Antibody changes at the edge of a DUF192 domain

The target was a DUF192 domain-containing protein from Acidimicrobiales, possibly a single domain of it, with this sequence: MALVPWLVRNGDVLASVETAATHRERRRGLIGRDPLDGVLRMRARSVHTFGMRVPIDVVTCVPTGASGYRVARVLTVVPRRVTRPSLTASVVFEAEAGSFRRWDVRAGDRLEVRGDD

Its site combined strands and loops from both ends of the chain with a loop from the middle. The binder was an antibody Fv that began as: VH: EVQLQESGPSLVKPSQTLSLTCSVTGDSIEKREWSWIRKFPGNKLEYMGYIIRIRPLNYHPSLKSRISITRDTSKNQHYLQLSSVTTEDTATYYCANGPYKYWGEGTLVTVSA VL: DIVLTQSPATLSVTPGDSVSLSCRASQSVGDDLHWYQQKSHESPRLLIKYADELESGIPSRFSGSGSGTDFTLSINSVETEDFGMYFCQQSYSSTRTFGGGTKLEIK

Backbone model:
Amino acid sequence: MALVPWLVRNGDVLASVETAATHRERRRGLIGRDPLDGVLRMRARSVHTFGMRVPIDVVTCVPTGASGYRVARVLTVVPRRVTRPSLTASVVFEAEAGSFRRWDVRAGDRLEVRGDD
Amino acid sequence: EVQLQESGPSLVKPSQTLSLTCSVTGDSIEKREWSWIRKFPGNKLEYMGYIIRIRPLNYHPSLKSRISITRDTSKNQHYLQLSSVTTEDTATYYCANGPYKYWGEGTLVTVSA
Amino acid sequence: DIVLTQSPATLSVTPGDSVSLSCRASQSVGDDLHWYQQKSHESPRLLIKYADELESGIPSRFSGSGSGTDFTLSINSVETEDFGMYFCQQSYSSTRTFGGGTKLEIK
Repeated sequence: MALVPWLVRNGDVLASVETAATHRERRRGLIGRDPLDGVLRMRARSVHTFGMRVPIDVVTCVPTGASGYRVARVLTVVPRRVTRPSLTASVVFEAEAGSFRRWDVRAGDRLEVRGDD
Repeated sequence: EVQLQESGPSLVKPSQTLSLTCSVTGDSIEKREWSWIRKFPGNKLEYMGYIIRIRPLNYHPSLKSRISITRDTSKNQHYLQLSSVTTEDTATYYCANGPYKYWGEGTLVTVSA
Repeated sequence: DIVLTQSPATLSVTPGDSVSLSCRASQSVGDDLHWYQQKSHESPRLLIKYADELESGIPSRFSGSGSGTDFTLSINSVETEDFGMYFCQQSYSSTRTFGGGTKLEIK
């Protein structure tokens, strides 16, 4: 049974985590996926929304350890856009628009992915 | 205000199973990560493992064969079971919301013949 | 497991002294190092998260520093309520571990 990791902030569980591990998965992001109940993690310094029909929420992060992250930016990205590449933030979490705002995720927050092992 | 309270027997015989309950008030256990930590005589702390939702995760390697962390959402409770105890398992047991913000009061469990 | 070694084991001070407590990790933990206080008959209390971030509600006389393998908890002008045990804890590894603790006691 595949273990599903969780995005956690200070012991608060925010969402389940799915990882885009291959180059193709990272390029596609949320494109063509069914509604996402959690977040999509990928190694990326920029995201695009070409092929999306609705806005998405994007959190860019600096990795701080094996499973830790510091939030650099929190964005809502409308369709047909590309974000400016980051020099330091190399991991992105994508989610349904409004998700990170509902969880009150802000720049400077520390996040963890728990259950990745 | 989130509050946690451990309950269970204070004395357990060697080879038996230690069973503890963590009762949580002030929040739903489904929203948070929950852990068990123990403090041995001599003030050594050991992180035993945690549960998110229905899945226990990251048991301490030395405990993997003997530990079970479970929950009952309807009672808003988490449970620790530690089988085949020895006197070396004598400790104060805490439940916590991760070991970050909310801790229970702790309960001393003595393993003695 | 990542071993955290705290020193000194016991530190005897007079209220008003400033002190530093050390935590050394057996391998780099980045800044995933946290500090807890435990007074007699109380549960542990988070003081510092991520090496140097003061937890809300904790007095500013507490501060943390370090990264990688060497970390320090500093208490500027110790107050009588500060006596007790201090523990470091790493969250770099999925198997989280605590240090052995430093006892801060009145001289």

Structures and outcomes alike were modeled, so every statement about binding is a prediction rather than a measurement. Numbering is sequential along each chain, and residues with no chain named are the target's.

At the start, the heavy chain paired with the backbone of G11 and V13 and covered W6, the light chain formed salt bridges with R110 and E112, and both met at R114. Each round changed the best design so far, the parent.

Round 1 combined heavy-chain P99L and light-chain S93K, at positions with no lasting target contact. Predicted affinity rose, and both were kept. The leucine only grazed N10 and G11, and the lysine found no steady partner, so the contacts did not explain the gain.

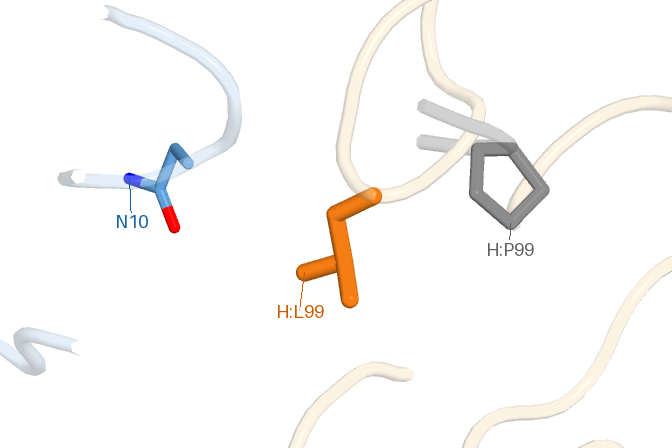
Heavy-chain P99L near N10, with the old binder laid onto the new pose, the old side chain gray, the new one orange and target residues blue. Dashes in these pictures mark polar contacts in a single prediction; the text counts only contacts that most of the models share.

Round 2 made heavy-chain I52L and N97S with light-chain D31N and S91D. The isoleucine had rested against W6, V13 and R114, the asparagine had hydrogen-bonded to the G11 backbone, the aspartate had paired with R110, and the serine had brushed E112. Predicted affinity fell steeply, and the parent stayed. No reliable pose emerged; disturbing packing and polar contacts together may have been too much.

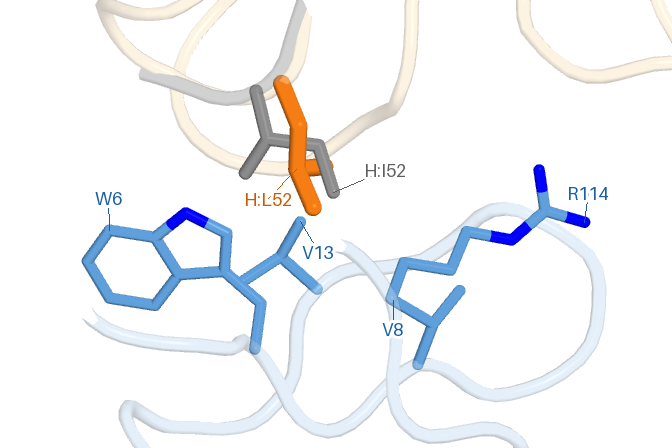
Heavy-chain I52L among W6, V8, V13 and R114.

Round 3 tried heavy-chain R32F and L99I with light-chain Y50F and Y92N. The arginine had formed a salt bridge with D12, the leucine had grazed N10 and G11, and the tyrosines had lain against R110 and against G65 and A66, respectively. The predicted effect was strongly negative, and the set was dropped. The binder could not be placed confidently, though losing the charge opposite D12 was one plausible cost.

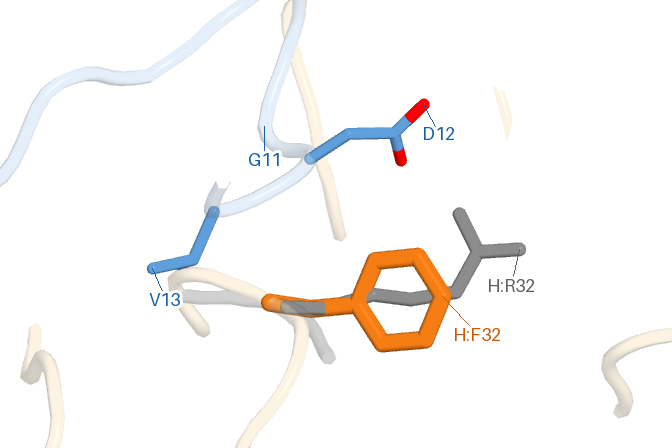
Heavy-chain R32F beside G11, D12 and V13.

In round 4, heavy-chain E30F replaced a CDR-H1 glutamate that scarcely reached V13. Predicted affinity held level, so the parent remained. Heavy-chain R53 gained contact with V13, but the phenylalanine found no steady partner, suggesting a position outside the working interface.

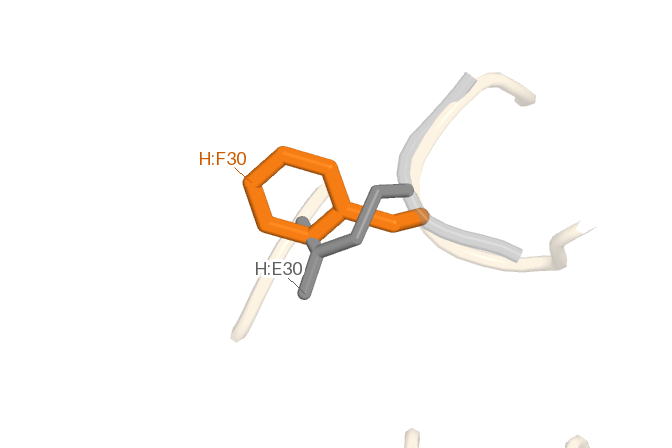
Heavy-chain E30F, with no target residue close enough to draw.

Round 5 made heavy-chain E33V alone. This CDR-H1 glutamate had sat against G11, bonded to it backbone to backbone, and formed a salt bridge with R114. Predicted affinity fell, and the glutamate stayed. The pose was uncertain, but valine cannot pair with arginine, and that pairing may have mattered in this parent.

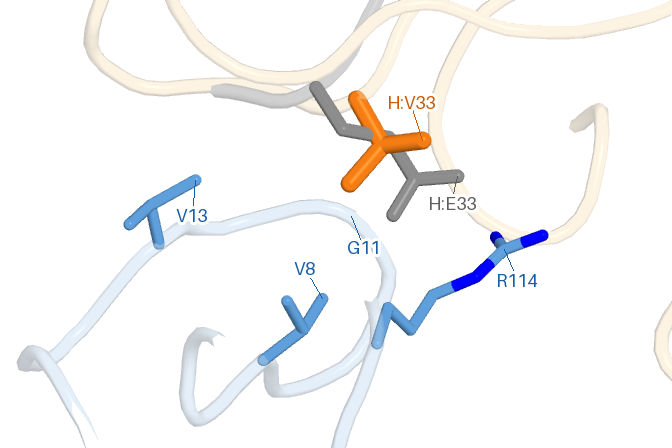
Heavy-chain E33V with V8, G11, V13 and R114.

Round 6 paired heavy-chain R55G with light-chain E53F. The arginine had touched L3 and hydrogen-bonded to the A2 backbone, while the glutamate had bridged to R110. The predicted effect was sharply negative, and neither was kept. There was no dependable pose, perhaps because separate parts of the site lost their partners at once.

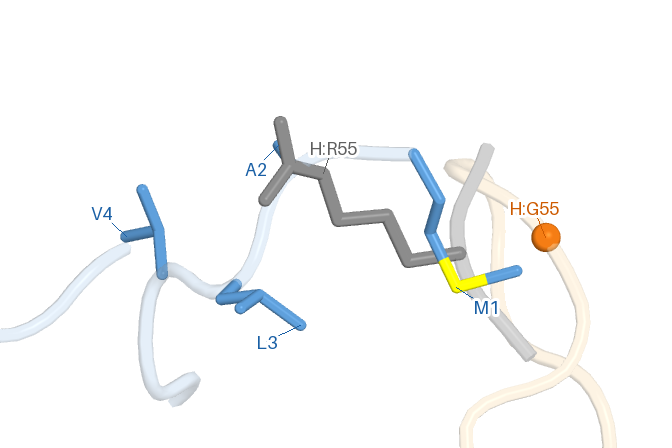
Heavy-chain R55G near M1, A2, L3 and V4.

Round 7 introduced heavy-chain L57Y in CDR-H2, where leucine had leaned on G115. The predicted effect was positive, and this became the parent. Tyrosine retained G115, reached L3, and hydrogen-bonded to W6 and the V4 backbone. Its longer, polar-tipped side chain apparently tied the target's two ends together.

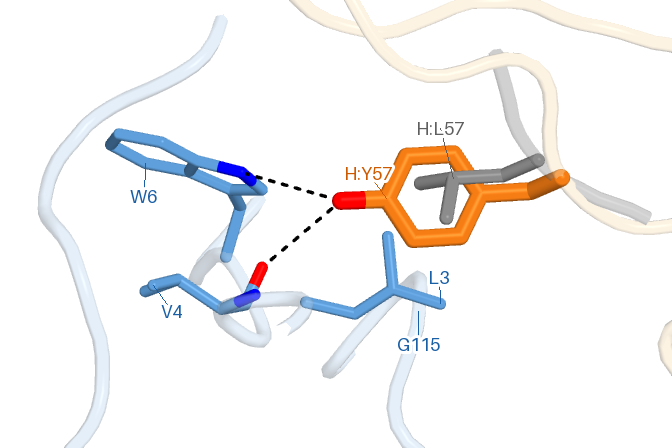
Heavy-chain L57Y among L3, V4, W6 and G115.

Round 8 combined heavy-chain R32K and E33V, whose old side chains had bridged to D12 and R114, respectively. Predicted affinity hardly moved, and the pair was not adopted. Lysine preserved the D12 bridge, while valine kept the G11 backbone bond and added contact with V8. That nonpolar packing may have offset losing both the R114 bridge and the bond from heavy-chain Y57 to V4.

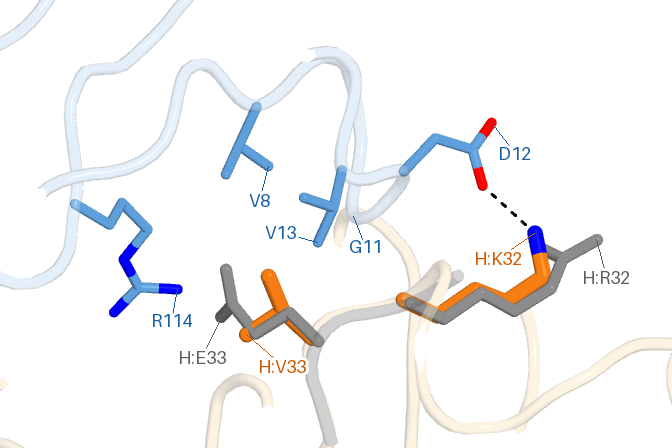
Heavy-chain E33V and R32K with V8, G11, D12, V13 and R114.

Round 9 made heavy-chain R53S and Y57F with light-chain Y92R and R96Y. Heavy-chain R53 had covered W6, and heavy-chain Y57 had held L3, V4, W6 and G115; the light-chain tyrosine had touched G65 and the light-chain arginine had paired with E112. Predicted affinity fell a long way, leaving the parent in place. With no trustworthy pose, the missing tyrosine hydroxyl at heavy-chain 57 was only one suspect.

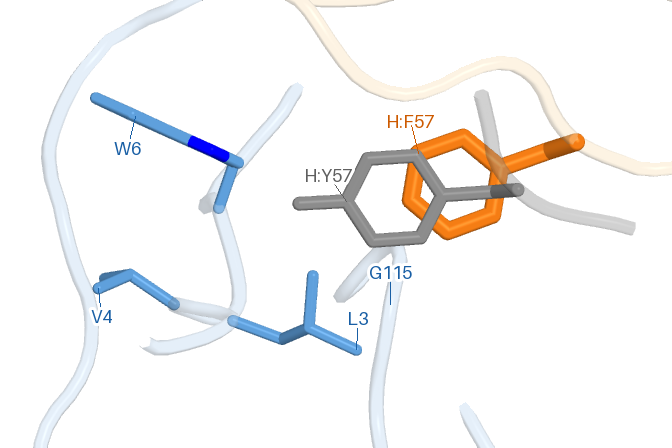
Heavy-chain Y57F beside L3, V4, W6 and G115.

Round 10 brought light-chain Y50K, S94R and R96E, replacing packing against R110, a hydrogen bond to D117 and a salt bridge to E112, respectively. A large negative predicted effect ruled the set out. The pose was unresolved, but lysine near R110 and glutamate near E112 could both have been repelled.

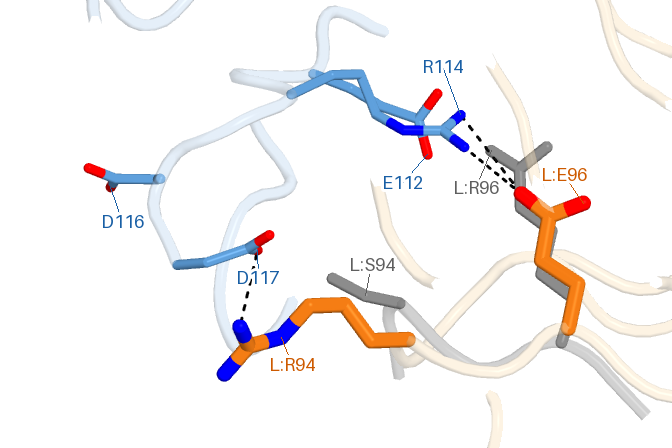
Light-chain S94R and R96E with E112, R114, D116 and D117.

Round 11 combined heavy-chain R32K and R55Q with light-chain Y92D and R96H. The heavy-chain arginines had engaged D12, and M1 and L3, respectively. The tyrosine had touched G65, and light-chain R96 had paired with E112 while sitting near the positive R114. Predicted affinity rose, and all four were carried forward.

Lysine kept the D12 bridge, glutamine bonded to the V4 backbone, and aspartate made hydrogen bonds with A66 and, through its own backbone, S67. Histidine only skimmed R114, and light-chain D31 gained a backbone bond with T64. New hydrogen bonds and less repulsion at R114 probably outweighed the lost E112 bridge, though no change was isolated.

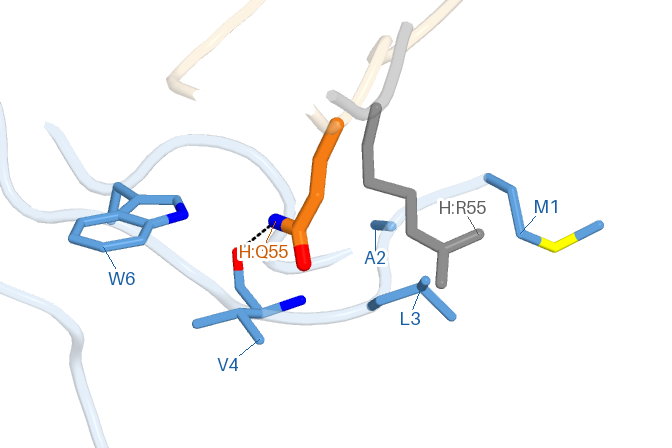
Heavy-chain R55Q with M1, A2, L3, V4 and W6.

Round 12 tested light-chain G30S, at a CDR-L1 glycine lightly touching T64 and G65. The predicted effect was negative, so glycine stayed. Serine added little contact, and although heavy-chain Q55 reached L3, hydrogen bonds from light-chain D31 to T64 and light-chain Y50 to E112 disappeared. A side chain here may have shifted the loop.

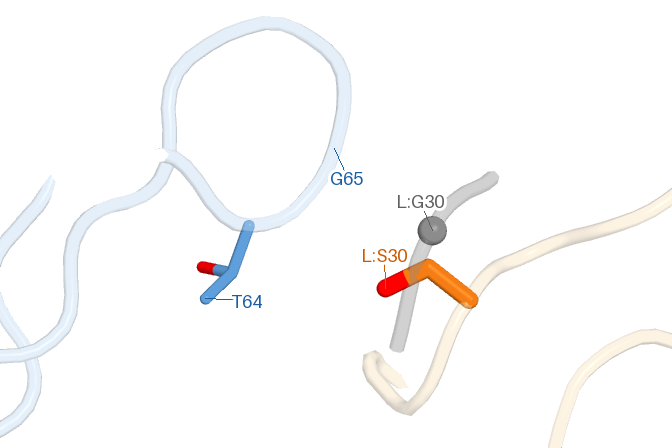
Light-chain G30S beside T64 and G65.

Round 13 made heavy-chain E33V and W34N with light-chain D32N. The glutamate had engaged G11 and R114, the tryptophan had no steady target contact, and the aspartate had sat near the similarly charged E112. Predicted affinity rose, giving a new parent.

Valine again met V8 and G11, and heavy-chain N34 stayed off the target. Light-chain N32 bonded to the T64 backbone, while light-chain S91 traded its bond to E112 for one to R114. Relief of repulsion plausibly helped. Valine could not take the credit, having lowered predicted affinity when tried alone in an earlier parent.

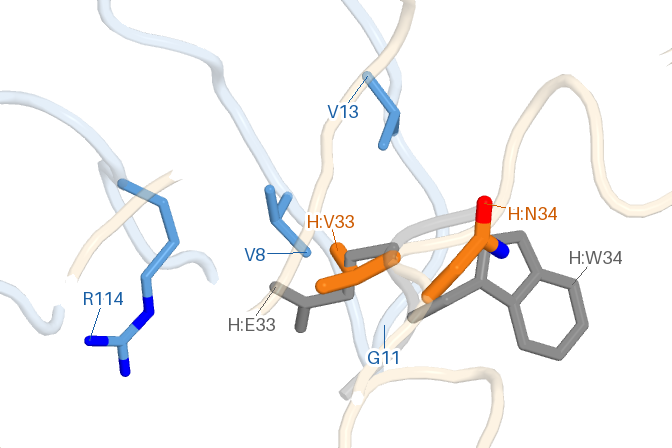
Heavy-chain E33V and W34N with V8, G11, V13 and R114.

Round 14 tried heavy-chain G98R with light-chain G30F, S91V and D92S. The heavy-chain glycine had grazed N10 and G11, and the light-chain glycine T64; the serine's backbone had bonded to R114, and the aspartate had held G65 through S67. Predicted affinity fell, and none was retained. Arginine gained a D12 salt bridge, phenylalanine lay against T64 and G65, and valine kept the R114 bond. However, light-chain S92 lost hold of the loop and light-chain D31 lost its T64 bond, which likely outweighed those gains.

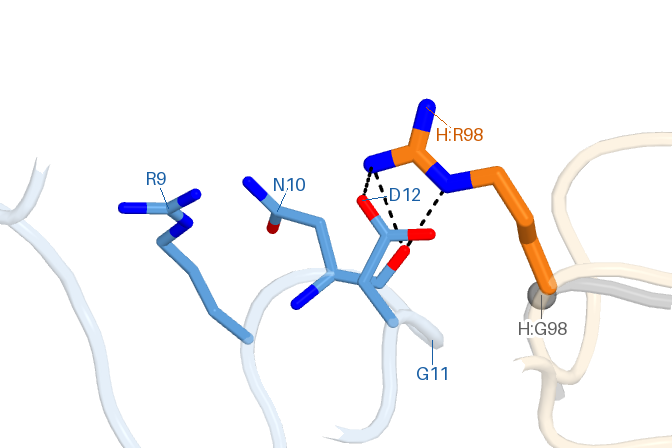
Heavy-chain G98R near R9, N10, G11 and D12.

Round 15 combined heavy-chain Y57L and N58G with light-chain G30S and S94D. The tyrosine had contacted L3, V4, W6 and G115, the asparagine had brushed D117, the glycine had brushed T64, and the serine had rested on D117. The predicted effect was positive, and all four entered the parent.

Aspartate formed a salt bridge with R114 and hydrogen bonds with G115 and D117, despite the latter's like charge. Leucine lay against R114 and G115, while the new glycine and serine made little or no contact. A better modeled grip on the target's tail may have paid for surrendering the tyrosine and accepting a serine that had been unfavorable alone.

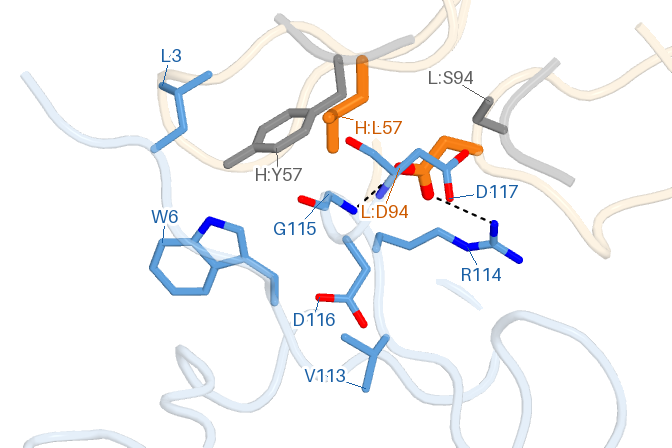
Heavy-chain Y57L and light-chain S94D with L3, W6 and V113 through D117.

Round 16 made heavy-chain L57I, where leucine had covered R114 and G115. The predicted effect was neutral, and leucine stayed. Isoleucine kept the same partners, and light-chain D94 added a bond to the D116 backbone. Either aliphatic shape seemed to fit.

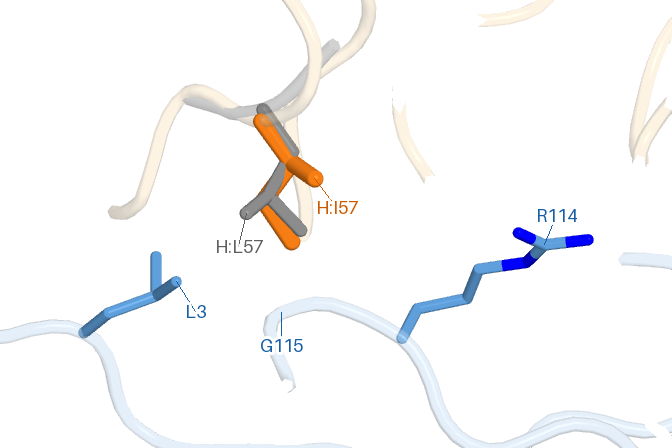
Heavy-chain L57I with L3, R114 and G115.

Round 17 brought heavy-chain Q55S with light-chain N32I, K93Q and D94Y. The glutamine had held L3 and V4, the asparagine T64, the lysine A66 and R114, and the aspartate R114, G115 and D117. Predicted affinity fell heavily, and the parent stood. All four replacements made only glancing contacts, so the loss of a salt bridge and several hydrogen bonds was the likely cause.

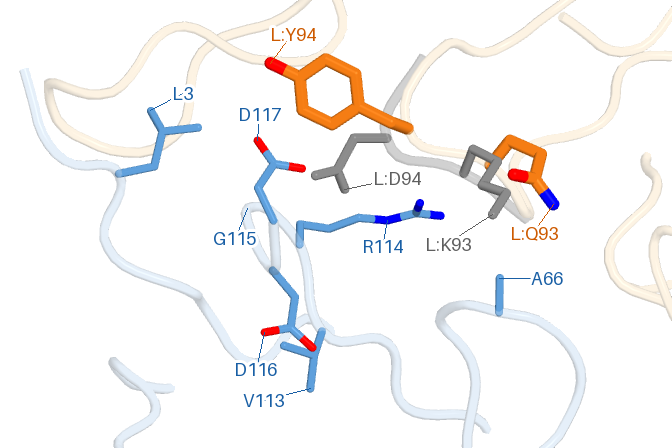
Light-chain D94Y and K93Q with L3, A66 and V113 through D117.

Round 18 tested heavy-chain R53I, at an arginine lying against W6. Predicted affinity was essentially unchanged, and the change was not kept. Isoleucine touched both W6 and V13, suggesting that nonpolar surface mattered more here than charge.

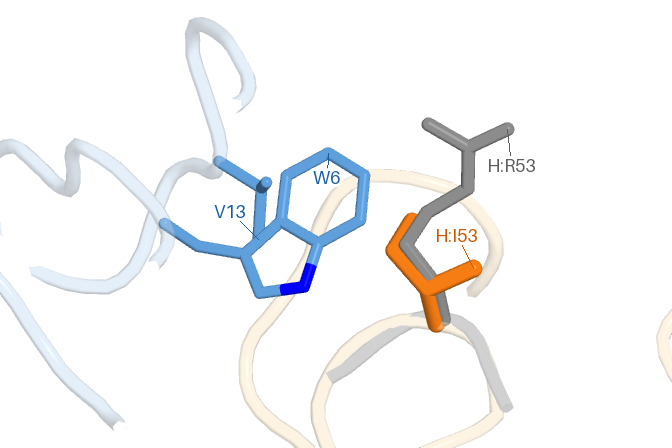
Heavy-chain R53I beside W6 and V13.

The best design came from round 15, with predicted affinity far above the start and a confidently modeled interface. It carried heavy-chain R32K, E33V, W34N, R55Q, N58G and P99L, and light-chain G30S, D32N, Y92D, S93K, S94D and R96H.

Its sequence was: VH: EVQLQESGPSLVKPSQTLSLTCSVTGDSIEKKVNSWIRKFPGNKLEYMGYIIRIQPLGYHPSLKSRISITRDTSKNQHYLQLSSVTTEDTATYYCANGLYKYWGEGTLVTVSA VL: DIVLTQSPATLSVTPGDSVSLSCRASQSVSDNLHWYQQKSHESPRLLIKYADELESGIPSRFSGSGSGTDFTLSINSVETEDFGMYFCQQSDKDTHTFGGGTKLEIK

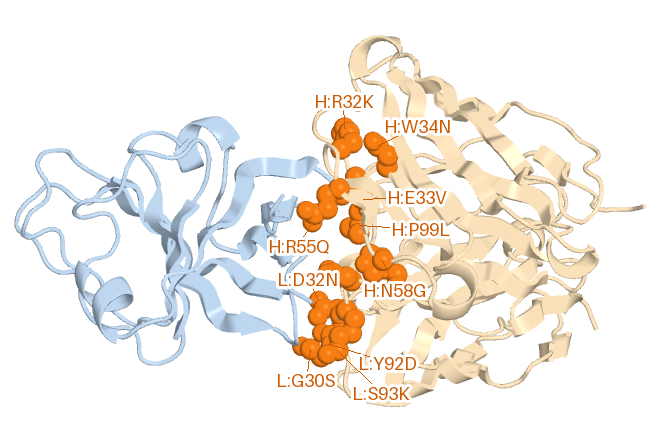
The whole final complex, with the target pale blue, the binder pale orange and side chains that differ from the start as orange spheres.

On the heavy chain, the predictions favored backbone pairing from positions 31 and 33 to V13 and G11, with a positive side chain at 32 facing D12. They also favored nonpolar surface at heavy-chain 52 and 53 over W6, and glutamine at heavy-chain 55 for the V4 backbone. Heavy-chain 57 accommodated tyrosine reaching toward V4 or, in the later parent, an aliphatic residue over R114 and G115.

On the light chain, the favored pattern was acids at 31 and 53 and tyrosine at 50 around R110, a neutral amide at 32 for T64, aspartate at 92 for A66 and S67, and aspartate at 94 for R114. Most of these preferences were inferred from grouped changes. The predictions argued against stripping the partners of D12 or R110, putting like charges beside R110, E112 or R114, and trading hydrogen-bonding residues along the middle loop and tail for hydrophobic bulk.